User: How does this 65-residue minibinder sit on its target, a DUF190 domain-containing protein?

Target: MHNKERNFIARNTAKSFFATIHIAGDYTQAKNLCRQWVMQGACVQISPCTYIYTGGAEEGMTVRLMQYPRFQRTEIEILEMARELGTYLAQELCQISFSIETPYNTTYYQAEGYDKRS

Starting binder: GIENTPLYMFTMDEADLEKALRQAQKQLRIYKGWGDEEAQPFIKMAEKKIAEFEDALVEVRRRNS

Structure prediction before any mutation:
Amino acid sequence: MHNKERNFIARNTAKSFFATIHIAGDYTQAKNLCRQWVMQGACVQISPCTYIYTGGAEEGMTVRLMQYPRFQRTEIEILEMARELGTYLAQELCQISFSIETPYNTTYYQAEGYDKRS
Amino acid sequence: GIENTPLYMFTMDEADLEKALRQAQKQLRIYKGWGDEEAQPFIKMAEKKIAEFEDALVEVRRRNS
């Protein structure tokens, strides 16, 4: 064989799970916060998005932690990491809330002691 | 001061820092507009971030001068 063509083969498979953080705030700041946060040994996906609702829109992002077959974690571990990261982002981005979406449910997290705005 | 400013802010360019500062200032105005005691922790949080961005901007602008 004159050259070696690279082919892609399946190596590891794991049962899928993910936790997606939905939060408003500055995307560039969030990217840098995530870069810092993953130094503890993690991998996250971050994407910019605009949250659009009746009467408004806000810049934000999604930050996703998924099951990586080569670096498996339990569903509880993934959720706890997402809560920790969501809390960190909210504090640094000056947000009072975020949501975490999983395949089974979505949970809204709000800073303790705050009066609700409807 | 600058010693309390998160290191990642010094890797952001001036335009990115200015945009993040504006977002923090917007949040501060929102929290001040609530006008109640429960807003105080959020006001302090936003004021802290604003001060950090302002310190980072001073240093970034100095490096670019």

Reply: The structures and binding outcomes here are all computed, not measured. On binder helix 1, Y8 lies against target Q29, N32, L33 and Q36. Helix 2 runs from K19, near the target's acidic D26, to Q27, Y31 and W34, which meet target loops at C94, I96 and Y114. Helix 3 adds F42 and M45 to that patch, while its K49 pairs with target E92. This design is the first incumbent.

User: How does predicted binding shift, if at all, with K19→L + F42→L?

Reply: It shifts downward in the prediction. In the incumbent, K19 forms salt bridges with target D26 and E59, and F42 nestles against target I96, A111 and Y114. The mutant has no reliable pose; losing either the charge or the ring could be responsible.

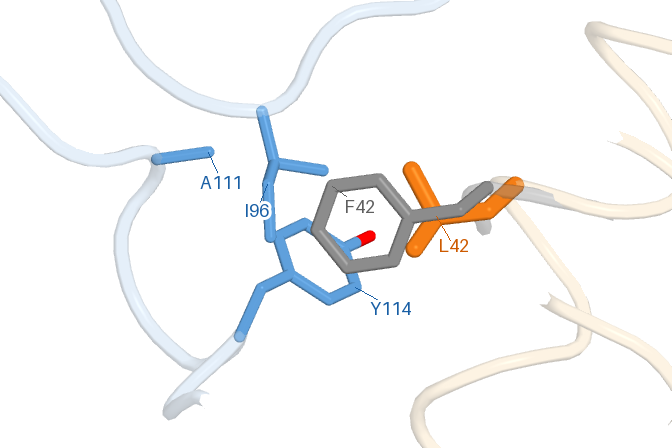
F42→L beside target I96, A111 and Y114, with the old side chain gray, the new one orange and target residues blue. Throughout, dashed lines are the polar contacts of just the one model drawn; the discussion ignores those that don't recur across predictions.

User: True or false: K19→M + F42→N is predicted to bind less tightly than the incumbent.

Reply: True, predicted binding is far weaker, and the mutant cannot be placed with confidence. Methionine cannot form salt bridges, and polar asparagine probably suits the hydrophobic patch poorly, though their effects are not separated.

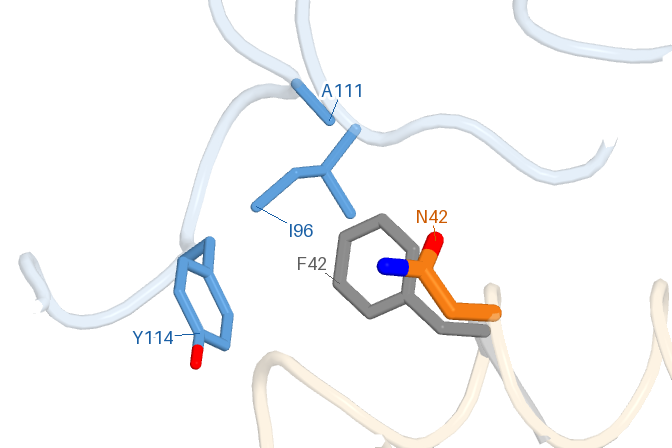
F42→N, laid onto the earlier design's pose, with target I96, A111 and Y114.

User: What does T11→N do to predicted affinity?

Reply: It lowers computed affinity sharply. T11, on helix 1, hydrogen-bonds to target N32. Asparagine may fail to reproduce that bond, but the mutant's pose is too uncertain to tell.

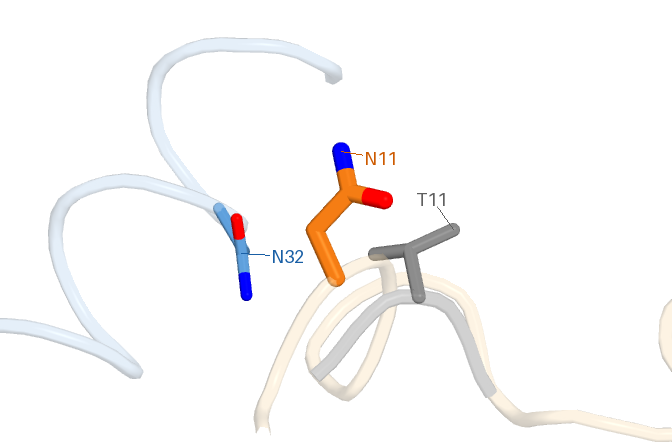
T11→N beside target N32.

User: Does modelled binding shift with I30→K + F53→I?

Reply: It shifts upward in the model, making this mutant the incumbent. Position 30, on helix 2, has no steady target contact before or after. On helix 3, I53 only grazes target Q29, where F53 rested. Binder A20 moves from target D26 to Q29, and binder T11 loses its hydrogen bond. These contacts do not explain the gain.

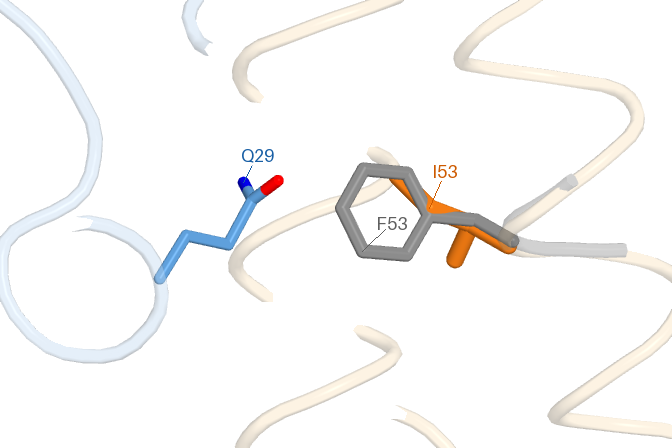
F53→I beside target Q29.

User: True or false: T11→N, made on this incumbent, weakens predicted binding.

Reply: False; it is predicted to bind more tightly, and is carried forward. Binder T11 now merely brushes target N32; N11 brushes target N32 and R35, while binder Q23 leaves target G25. With no hydrogen bond left to lose, the substitution may cost less here, though the benefit is unexplained.

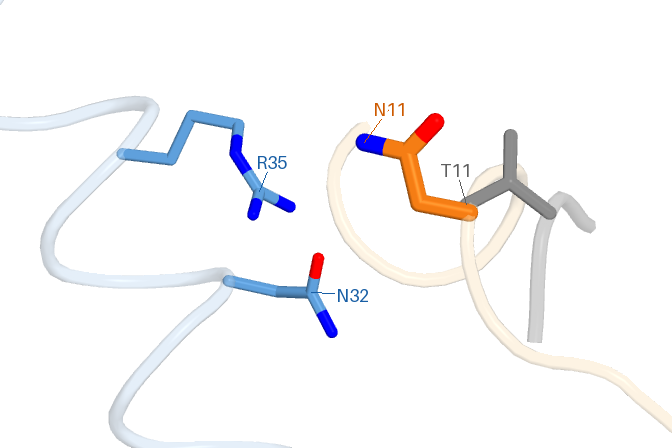
T11→N with target N32 and R35.

User: What does N11→Q do to computed affinity?

Reply: It lowers predicted affinity greatly. Glutamine keeps the amide but is one carbon longer, and holds no steady target contact. Binder E52 also leaves the like-charged target E92, which ought to help, so the contacts hardly account for so large a drop.

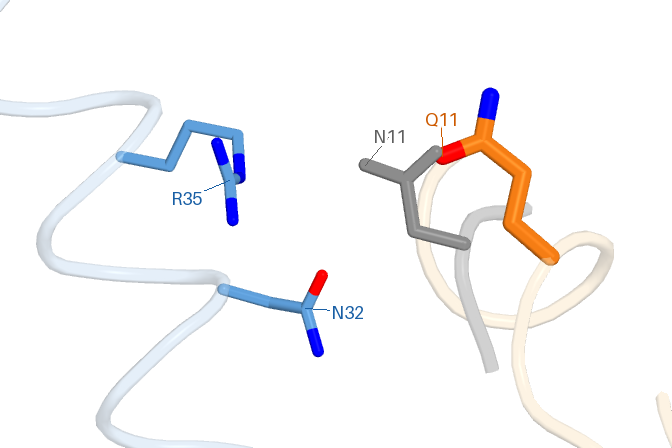
N11→Q with target N32 and R35.

User: Which way, if any, does T5→I + I53→F shift predicted binding?

Reply: Upward, by the prediction, and this becomes the incumbent. The restored F53 rests on target Q29, which I53 no longer reaches, and binder A20 returns from target Q29 to D26. Binder loop position 5 makes no steady contact either way. The ring's reach may help, but neither substitution is isolated.

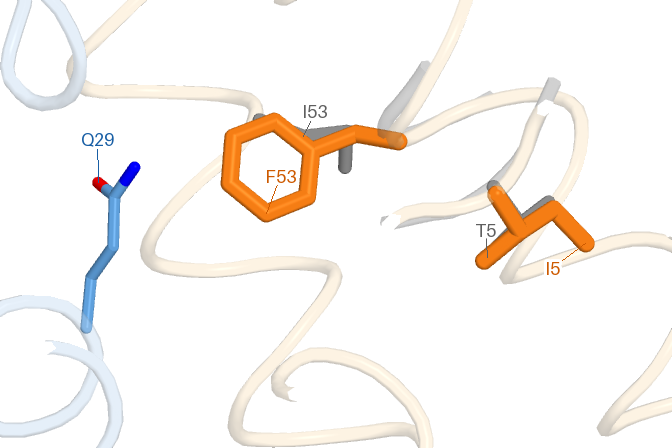
T5→I + I53→F, with target Q29.

User: True or false: Q23→S + E38→V is expected to bind less tightly.

Reply: False; predicted binding is roughly equal, so the incumbent stays. On helix 2, serine only skims target G25 and D26, where Q23 now packs, and binder A20 loses target D26. On helix 3, valine leans on target Y114 as E38 does. Both positions appear to have some latitude.

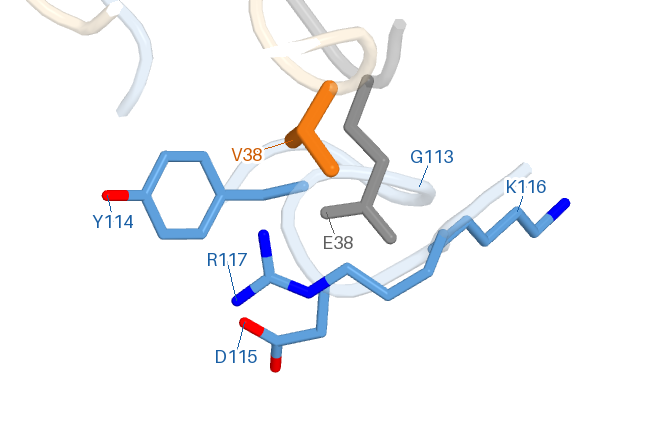
E38→V beside target G113 through R117.

User: What does Y8→K do to modelled affinity?

Reply: It lowers it steeply in the model. Binder Y8 hydrogen-bonds to target Q29 and E92 and lies against Q29, N32 and L33. Lysine makes a salt bridge to target E92 and a backbone hydrogen bond with N32, but these apparently cannot replace the ring's broad packing.

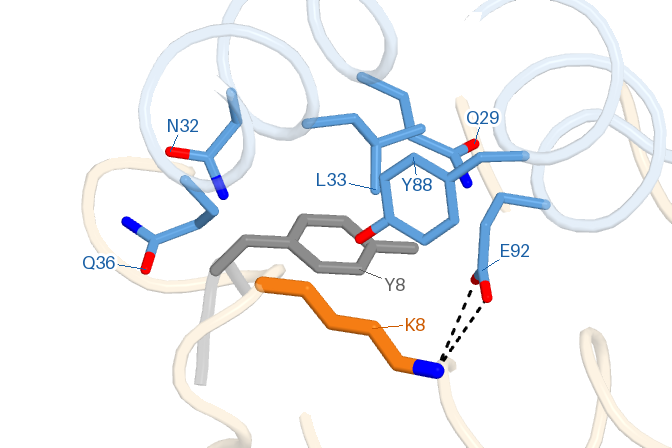
Y8→K among target Q29, N32, L33, Q36, Y88 and E92.

User: How does computed binding respond to N11→D + A20→S?

Reply: Computed binding shifts far downward. Binder D11 still only brushes target N32 and R35. S20 gains a hydrogen bond to target D26, but binder K19 loses its salt bridge there, suggesting competition. Binder Q27 trades its bond to the target C94 backbone for one to Q95. A new salt bridge from binder K30 to target E58 seemingly cannot compensate.

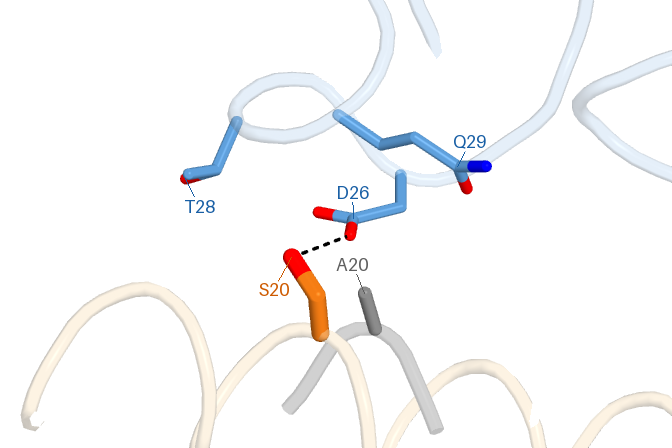
A20→S with target D26, T28 and Q29.

User: True or false: Y8→W + F53→Q loosens predicted binding.

Reply: True, it is predicted to bind far less tightly. Binder Y8 and F53 both lie against target Q29. Tryptophan is bulkier and lacks tyrosine's hydroxyl, while glutamine removes a ring. Either could matter, but there is no trustworthy pose to inspect.

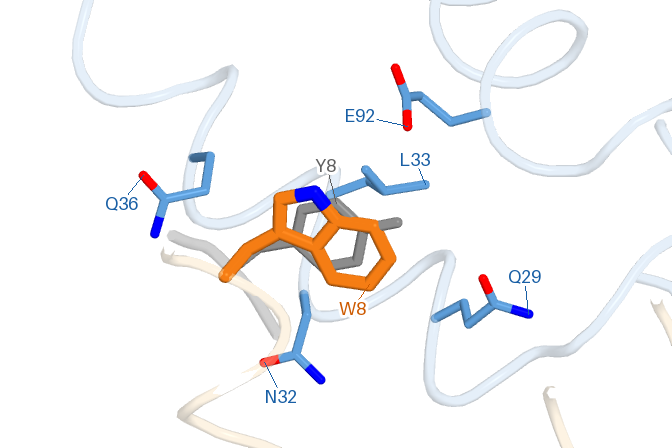
Y8→W among target Q29, N32, L33, Q36 and E92.

User: What does Q27→H + E38→R do to expected affinity?

Reply: It lowers expected affinity substantially. H27 still touches target C94 but hydrogen-bonds to Q95 instead of the C94 backbone. R38 gives up packing on target Y114 and brings positive charge near target R117. Binder K49 also stops packing against target E92. The lost bond and the repulsion are both plausible causes.

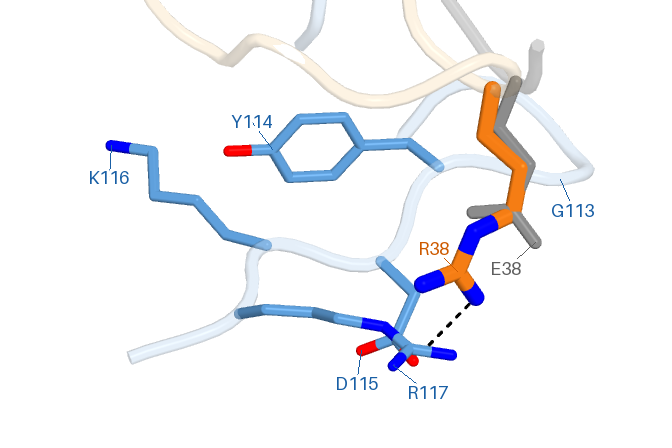
E38→R beside target G113 through R117.

User: Is there any shift in predicted binding with Y31→W + E38→L?

Reply: The predicted shift is downward. W31 keeps contact with target I96 but loses tyrosine's hydrogen bond to the C94 backbone, and binder W34 comes off target I96. L38 still rests on target Y114, so suspicion falls on position 31, without proof.

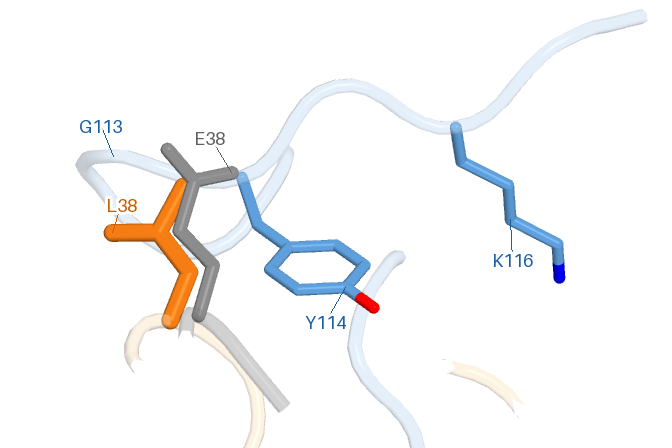
E38→L with target G113, Y114 and K116.

User: True or false: A20→L + F53→N is modelled to bind less tightly.

Reply: True, modelled binding is far weaker. Binder A20 sits against target D26, where leucine may be too bulky, and asparagine removes the ring beside target Q29. Without a dependable pose, both explanations remain tentative.

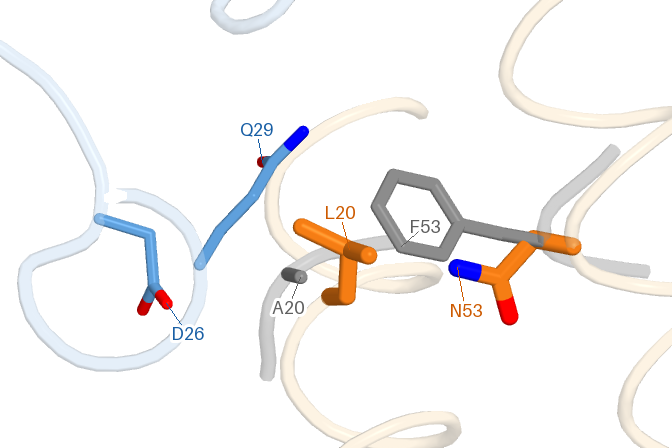
A20→L + F53→N with target D26 and Q29.

User: What does W34→M + E38→R do to predicted affinity?

Reply: It lowers computed affinity. M34 only grazes target I96 and Y114, which tryptophan's broad ring covers. Here R38 stays on target Y114 and hydrogen-bonds to the D115 backbone, so the lost ring seems the likelier cause.

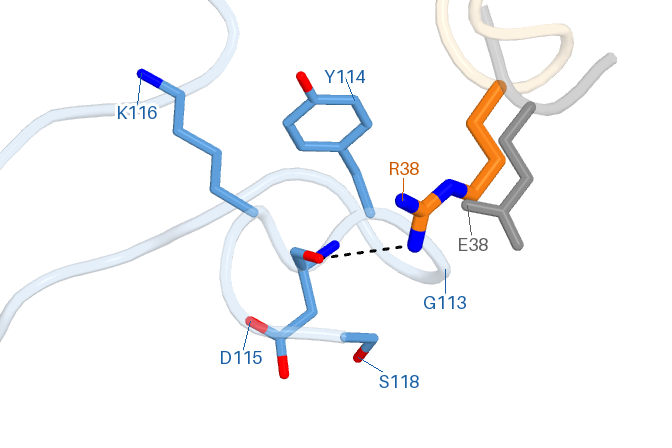
E38→R with target G113, Y114, D115, K116 and S118.

User: How does modelled binding shift, if at all, with E38→N + A46→E?

Reply: It shifts far downward in the model. Binder E38 rests on target Y114, and A46, also on helix 3, just reaches target C94. Glutamate at 46 might force bulk and charge into a tight space, but the pose is unresolved and N38 may contribute.

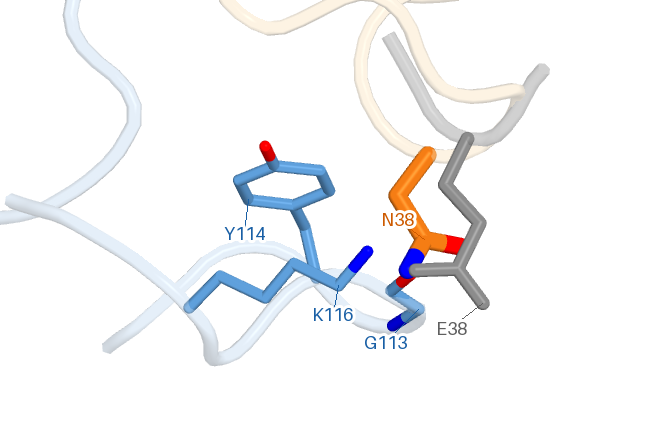
E38→N, laid onto the earlier design's pose, with target G113, Y114 and K116.

User: Which design comes out best, and what does this target want?

Reply: The best carries T5→I + T11→N + I30→K, with F53 restored. It is predicted to bind far better than the start, with a confidently modelled interface.

Final binder: GIENIPLYMFNMDEADLEKALRQAQKQLRKYKGWGDEEAQPFIKMAEKKIAEFEDALVEVRRRNS

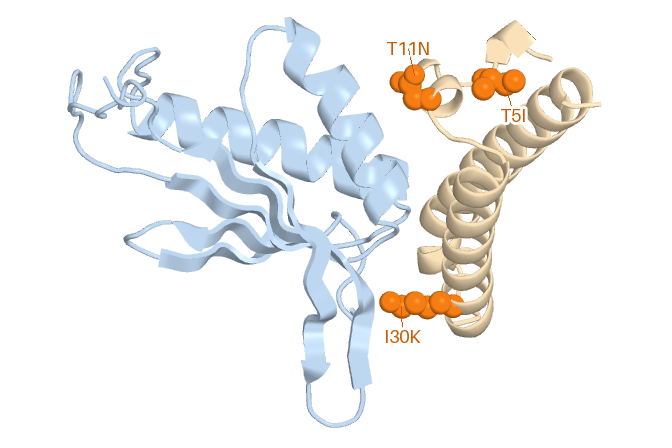
The final complex, target pale blue and binder pale orange, with side chains that differ from the start as orange spheres.

The predictions favor tyrosine at binder position 8, spread along the target helix around Q29, with F53 nearby. At the target's C94 backbone they favor hydrogen bonds from binder Q27 and Y31, and over target I96 and Y114, the aromatic rings of binder W34 and F42. Beside target D26 they favor a positive K19 and a small A20. Binder M45 and K49 also contribute contacts, but are never varied.

They disfavor stripping those interface rings, losing the backbone bonds, placing positive charge near target R117, and possibly crowding binder position 46. Most of these lessons come from paired substitutions, so individual roles remain inferences. The retained I5, N11 and K30 make little direct contact, and N11 shows that a substitution's predicted effect can reverse with the surrounding sequence.